# Mutational analysis of a minibinder against a GCN5-related N-acetyltransferase

The target is a GCN5-related N-acetyltransferase from Alphaproteobacteria.

Target sequence: MSDDVSSWSRHGFEINTDKSRLDRESILKMLGATYWARDVSPENLWTSIVNSRAYGLYSPDGEQAGFGRMVTDYTRFAWMSDVYVLPVHRGDGRGKWIVETMVNDPALASVHRIMLSTTDAHSLYERLGFVTIGDDGDARQLMQLKR

Starting binder sequence: SPHLSPEEIEALDDELIAYLQRAFKLEAKNGSRAEVEALRQDVERAQARVPADIGMAIRLVGILDQHLRFLDRQAAEAEQ

Here is the predicted structure of the unmutated complex.
């Protein structure tokens, strides 16, 4: 069922969709420092998270290490948003792992188009089959995965 | 029944993708409020032609509203 909690584990880290586990203060601090979310009120940002399929990334000691979300109604389309891994936890493929997990989530099996925009992570998404569909020189470029 | 054919869905998706690309070009060139609002109207017209489950159009409106908020912030800073 799409509202069921899902869990994935790798090398002591965990990805989990239980929204009650999300550390609100940590997530708002992570996203509030990003170029794409710094001008969004904390209340609006949290509302958007609650209305998404949210993925927490947890370190072996259980602390919030990262986050991602899919804006979707689980039918035909999803917008991948707010993918973030704390700098201390980068460099070991965890960004790729959370995106792979989100793309391959059985709860999204009906979704045949996943879209996102990015300014600086094209190679990550390209390795996962996303293709760029924007012009060179755009401030950020649209990418999609059709399946 | 009043269902969109696969071809009609694909044409709508192509139209909305073109609007997304136009939105990003407006961001890159610091497009005017009038240009952003005109695009927002185009998106709303497309959304009105289709049942309310078109998540791409909803996301696109969010992108355009973020650009309008950026323009508001820039205007406020210029007054200081």
């Amino acid at each position: 069922m799409s509202d069921d909690v899902s869990s994935w584990s790798r090398h002591g880290f965990e990805i989990n969709t239980d929204k009650s586990r999300l550390d609100r203060e940590s997530i708002l601090k992570m996203l509030g420092a990003t170029y794409w979310a710094r001008d969004v009120s904390p209340e609006n940002l949290w509302t958007s998270i609650v209305n998404s399929r949210a993925y927490g990334l947890y370190s072996p000691d259980g602390e919030q290490a990262g986050f991602g979300r899919m804006v979707t109604d689980y039918t035909r389309f999803a917008w991948m948003s707010d993918v973030y891994v704390l700098p201390v936890h980068r460099g070991d493929g965890r960004g790729k792992w959370i995106v792979e997990t989100m793309v391959n989530d059985p709860a999204l099996a009906s979704v045949h188009r996943i879209m996102l925009s990015t300014t600086d992570a094209h190679s990550l998404y390209e390795r996962l089959g996303f293709v760029t569909i924007g012009d060179d020189g755009d401030a950020r470029q649209l990418m999609q995965l059709k399946r | 029944s009043p269902h969109l054919s696969p071809e009609e869905i694909e044409a709508l998706d192509d139209e909305l993708i073109a609007y997304l690309q136009r939105a990003f070009k407006l961001e890159a060139k610091n497009g005017s409020r009038a240009e952003v609002e005109a695009l927002r109207q185009d998106v709303e017209r497309a959304q009105a032609r289709v049942p309310a489950d078109i998540g791409m159009a909803i996301r696109l409106v969010g992108i355009l509203d973020q650009h309008l908020r950026f323009l508001d912030r820039q205007a406020a800073e210029a007054e200081q």

All structures and outcomes here are computed predictions, and real binding may behave differently.

## 1. L20R/G55V

L20R/G55V ranks far worse than the starting design, which serves as the template until a mutant surpasses it. Binder L20, in helix 1, originally rests against target M115 and L142, while G55, in helix 3, grazes target F77. The mutant cannot be placed reliably. Burying a charge on that nonpolar patch is a plausible cause, although the mutations are not separated.

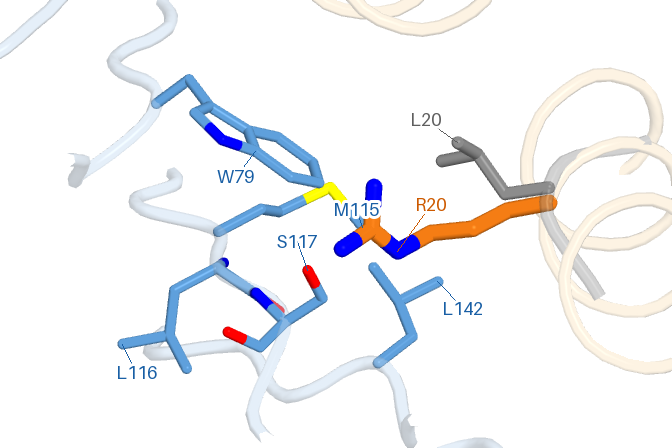
L20R laid onto the template's pose, with the old side chain in gray, the new one in orange, and target W79, M115, L116, S117 and L142 in blue. Throughout, dashed lines are the polar contacts of just the one model drawn; some don't hold up in repeat predictions, and the text doesn't count them.

## 2. I9E/I17L

The helix 1 pair I9E/I17L is predicted to be very harmful. In the template, I9 brushes target R76, and I17 lightly contacts target R113, M115, I133 and Q144. No dependable binding mode emerges for the mutant, and such faint original contacts do not explain why.

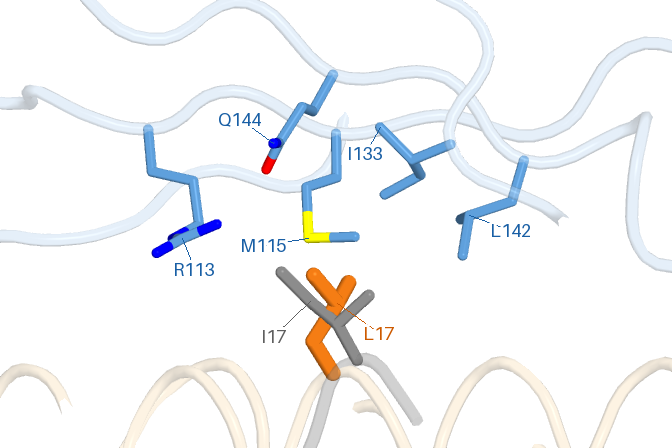
I17L beside target R113, M115, I133, L142 and Q144.

## 3. I9A/Q21L/G55V

I9A/Q21L/G55V comes out far ahead in the prediction and becomes the template. In helix 1, Q21L trades a hydrogen bond to the backbone of target I133 for packing against I133, G134 and L142. V55 nestles against target V71, T72, D73 and F77, where glycine offers almost nothing, and binder L20 now reaches target W79. Position 9 remains marginal, so the added nonpolar packing at 21 and 55 probably supplies the benefit, in unknown shares.

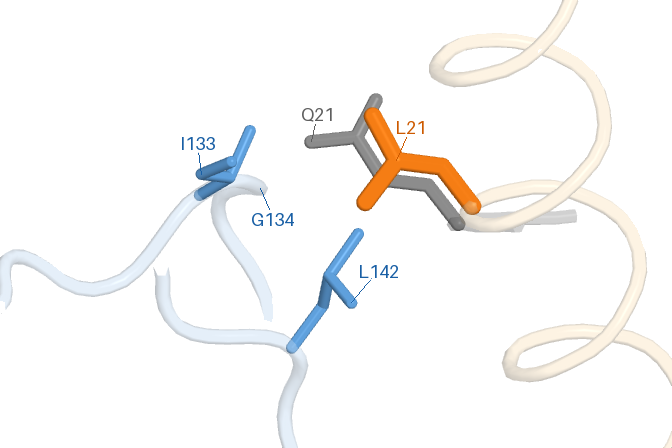
Q21L with target I133, G134 and L142.

## 4. I17L/R73M

With I17L/R73M, the design ranks far below the new template. L17 keeps the contact with target M115 and adds I133, but M73, in helix 3, cannot maintain the salt bridge to target D39. Binder E10, L21 and F24 also lose target R113, G134 and R140, respectively. Either the missing charge or a disturbed fit along helix 1 could be responsible.

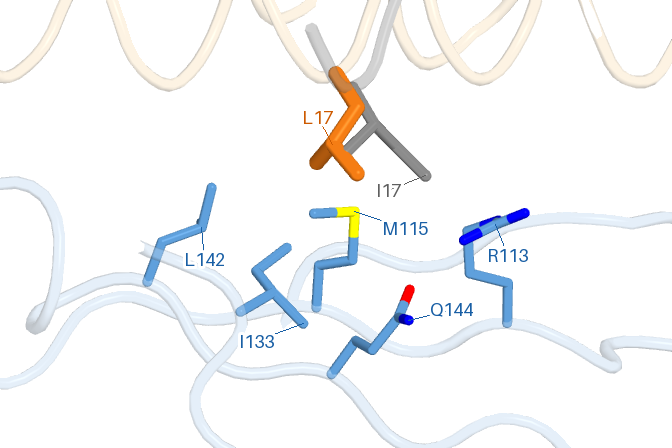
I17L among target R113, M115, I133, L142 and Q144.

## 5. D13I/I17T

D13I/I17T falls far behind in the prediction. Binder D13, in helix 1, forms salt bridges with target R76 and R113, whereas isoleucine only leans on R113. T17 retains target M115 and adds I133. Although binder D14 picks up target R113, binder L20 loses target M115 and binder R73 loses target D39. Removing an acid from a basic patch is a likely cost, but T17 may contribute.

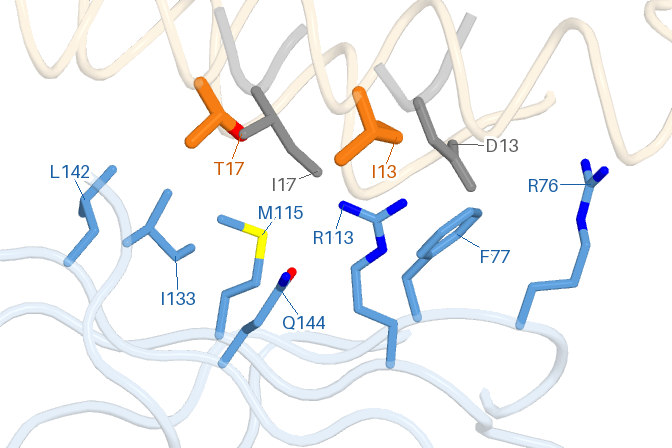
D13I/I17T with target R76, F77, R113, M115, I133, L142 and Q144.

## 6. E27K

The single mutation E27K is predicted to be harmful. This helix 1 glutamate pairs with target R140, while lysine merely skims target D138. Binder F24 also loses target R140, though it gains A139, and binder L20 and L21 shed some packing. The charge reversal probably repels the arginine and loosens the neighboring contacts.

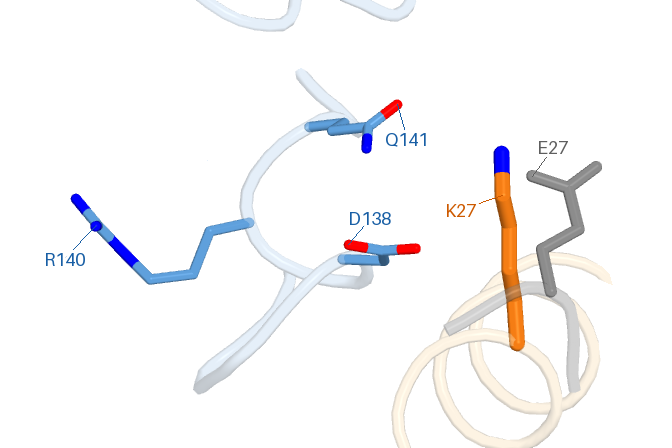
E27K near target D138, R140 and Q141.

## 7. I17W

I17W ranks much worse than the template. Isoleucine sits against target M115, but with tryptophan the binder has no reliable placement. The rigid double ring may fit poorly here, though there are no trustworthy new contacts to confirm this.

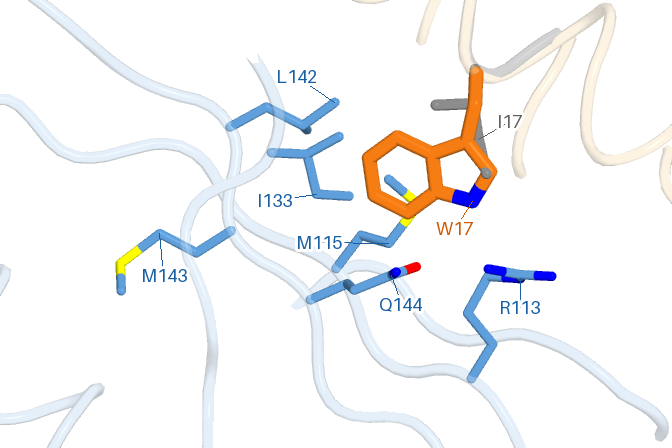
I17W laid onto the template's pose, with target R113, M115, I133, L142, M143 and Q144.

## 8. F24M/E27D/A28L

The prediction puts F24M/E27D/A28L, all in helix 1, far behind. The F24 ring spans target S117, R140, Q141 and L142, of which methionine keeps only L142. D27 preserves the charge but loses the salt bridge to target R140, suggesting that length matters too. L28 fits more closely against target D138, which apparently cannot offset these losses or that of the distant bridge between binder R73 and target D39.

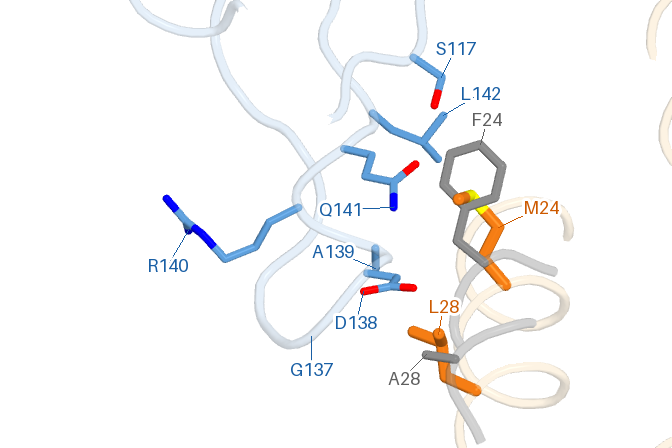
F24M/A28L with target S117, G137, D138, A139, R140, Q141 and L142.

## 9. D14E/L20M

D14E/L20M ranks better, and both mutations pass into the template. In helix 1, D14 has no stable partner, whereas the longer glutamate forms a salt bridge with target R113. M20 keeps leucine's packing against target W79 and L142 but gives up M115. The new ion pair is a reasonable explanation, although the flexible methionine may also help.

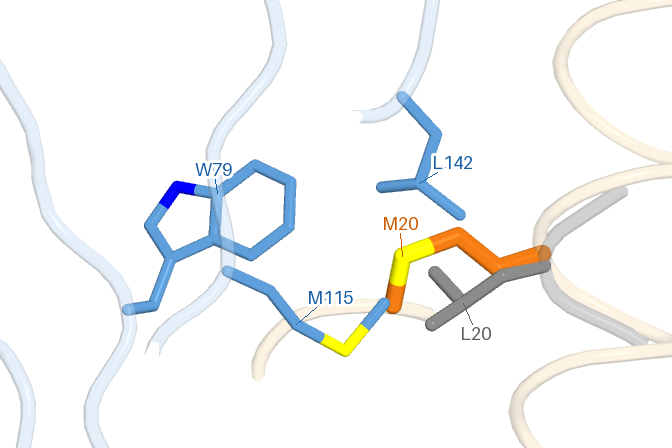
L20M beside target W79, M115 and L142.

## 10. F70R

F70R is predicted to be harmless, ranking about level with the template, and is not adopted. F70, in helix 3, makes no persistent target contact, and arginine only just reaches target D39. Binder E27 gains some packing against target R140. Position 70 seems too peripheral to matter much.

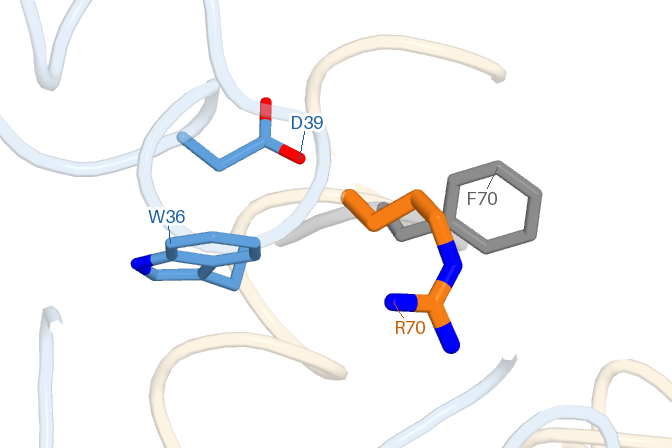
F70R near target W36 and D39.

## 11. I17Y/F70K

I17Y/F70K leaves the ranking essentially unchanged, so the template stays. Y17 keeps target R113 and M115 and extends to I133 and Q144, while position 70 remains unengaged. Nearby gains and losses may cancel: binder M20 gains target M115, for example, but binder L21 loses target L142. Tolerance of tyrosine, albeit in a later template, suggests that the I17W result is not a general rejection of aromatic rings.

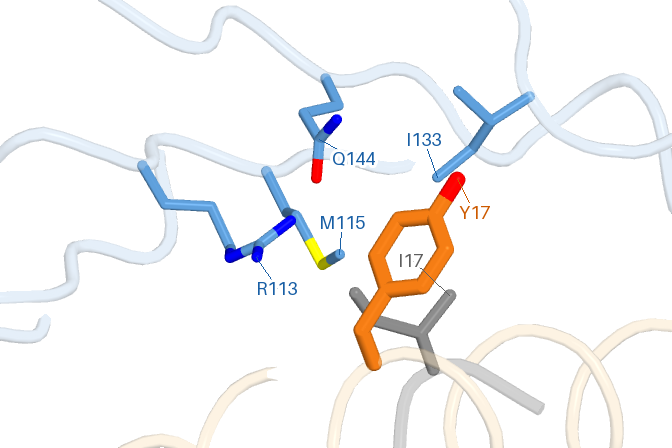
I17Y with target R113, M115, I133 and Q144.

## 12. M20L/M56Y

A large drop in rank follows M20L/M56Y. Binder M56, in helix 3, lies against target F77 and M115, whereas tyrosine contacts D73 and F77. The binder shifts, V55 loses target V71, T72 and F77, and position 20 loses target W79. Because earlier templates accommodate L20, the bulkier Y56 is the likelier cause, though it is not tested alone.

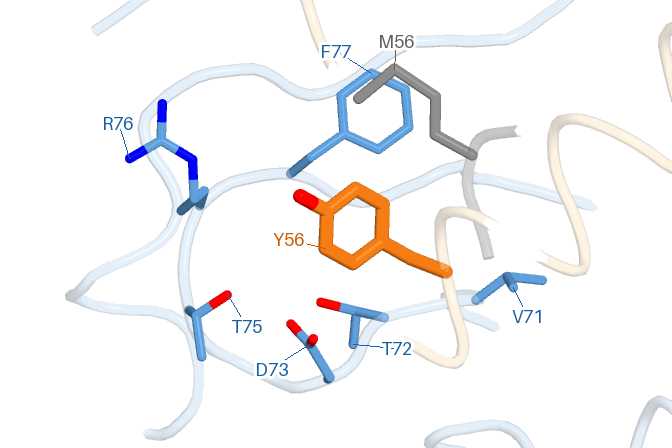
M56Y, with the old binder laid onto the new pose, beside target V71, T72, D73, T75, R76 and F77.

## 13. I17Q/I63V/F70L

I17Q/I63V/F70L is predicted to be strongly harmful. The polar Q17 keeps target R113 but exchanges M115 for I133. In helix 3, shortening I63 to valine removes its contact with target W79, and position 70 still has no partner. Binder F24 and E27 both lose target R140. Poorer nonpolar packing at 17, 63 or both may underlie the result.

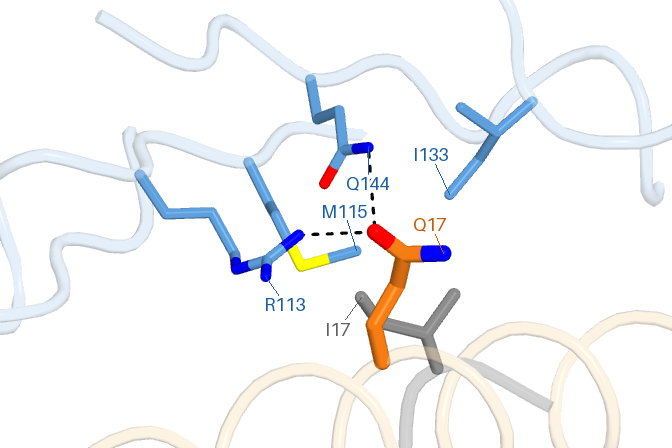
I17Q beside target R113, M115, I133 and Q144.

## 14. E14R/A28V/Q66R

E14R/A28V/Q66R comes out behind the template in the prediction. R14 forfeits the salt bridge to target R113, and V28 only grazes target D138. In helix 3, R66 loses glutamine's light contacts with target Y35, W36 and D39. Binder F24 and E27 again part from target R140. Placing a like charge near target R113 plausibly contributes, but the effects cannot be separated.

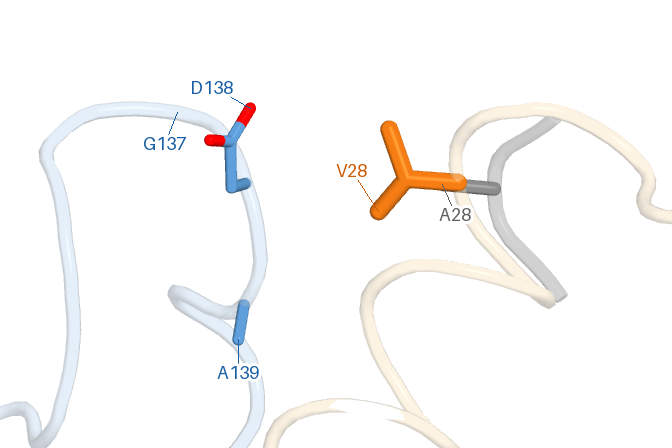
A28V with target G137, D138 and A139.

## 15. D13L

On its own, D13L ranks far worse. The salt bridge to target R76 dwindles to a glancing contact and the binder moves. Binder V55 leaves target V71, T72 and F77, while binder R59 and M56 take up contacts in that area. D13 therefore appears to help position the whole binder, consistent with the D13I/I17T result.

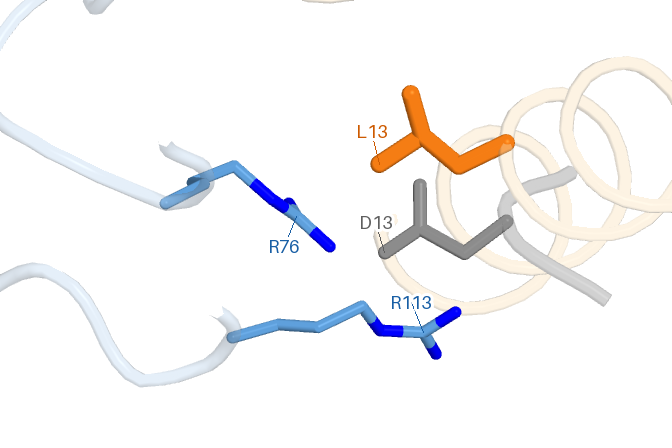
D13L near target R76 and R113.

## 16. L21F/I63E

The prediction places L21F/I63E far behind the template. F21 keeps target I133 and L142 and adds G134, while E63 swaps packing against target W79 for a salt bridge with R140. The new ion pair may not repay the loss of nonpolar cover on the tryptophan, which also occurs in the I63V mutant. Crowding by F21 remains possible.

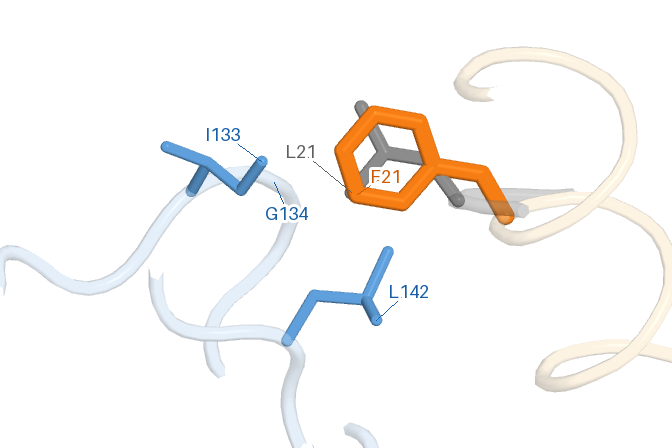
L21F with target I133, G134 and L142.

## 17. R59V

R59V is predicted to be helpful and joins the template. Arginine at this helix 3 position lies against target W79, and valine preserves that contact while adding V71. A compact nonpolar side chain probably suits this hydrophobic surface because it packs without partly burying a charge.

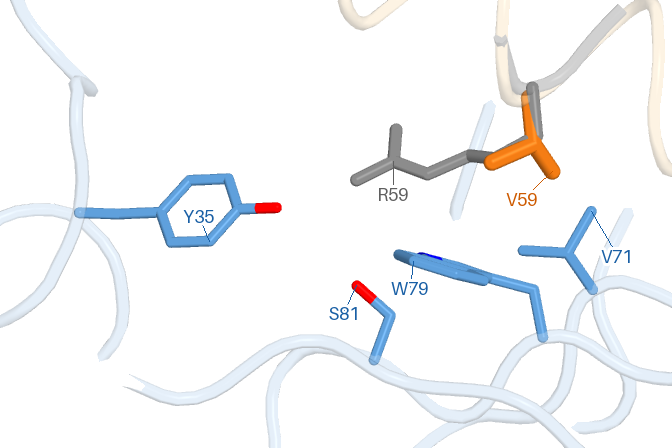
R59V among target Y35, V71, W79 and S81.

## 18. F70R

Repeated on the V59 template, F70R ranks about the same and is not kept. Unlike phenylalanine, the arginine rests against target D39, and binder Q66 and R73 gain target V40 and R38, respectively. These extra contacts seem to add little, perhaps because they lie at the rim of the interface.

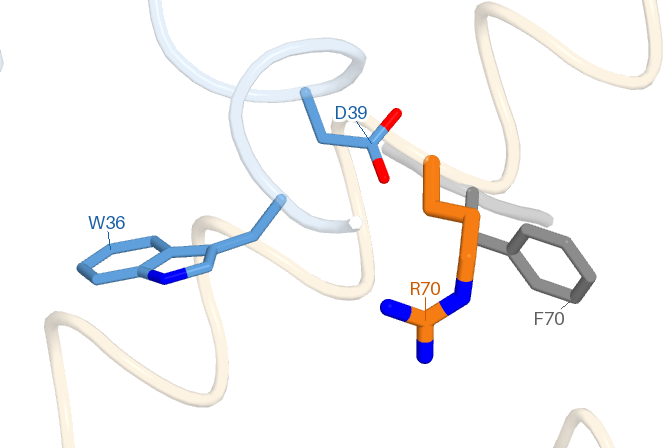
F70R beside target W36 and D39.

## Final design and target preferences

The best design is mutant 17, which carries I9A/D14E/L20M/Q21L/G55V/R59V. It ranks far better than the start, and its interface is predicted with confidence.

Final binder sequence: SPHLSPEEAEALDEELIAYMLRAFKLEAKNGSRAEVEALRQDVERAQARVPADIVMAIVLVGILDQHLRFLDRQAAEAEQ

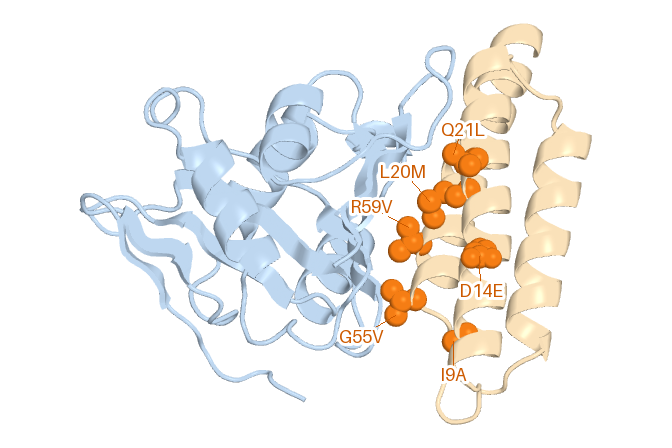
The final complex, with the target in pale blue, the binder in pale orange, and side chains that differ from the start as orange spheres.

The predictions favor a nonpolar face, built from binder helices 1 and 3, over the target's strands. In helix 1, I17 covers target R113 and M115, M20 covers target W79 and L142, and L21 adjoins target L142. The F24 ring spreads from target S117 to the loop around R140. In helix 3, V55, M56, V59 and I63 together cover target V71, F77 and W79, with compact valines favored at 55 and 59. Among the adopted mutations, only R59V shows its benefit in isolation.

Around this core, the predictions favor complementary charges, most clearly an acid at binder position 13 for target R76 and glutamate at 27 for target R140. Binder K25 and R73 also pair with target D135 and D39, and E14 may help near target R113, although none of these is tested alone. Binder position 70 tolerates arginine without benefit.

On the same predicted evidence, the binder changes to avoid are removing the acid at 13, reversing the charge at 27 and placing tryptophan at 17. Combined mutants also argue, less directly, against a charge at 20, a smaller side chain at 24, tyrosine at 56, and a shorter or charged residue at 63.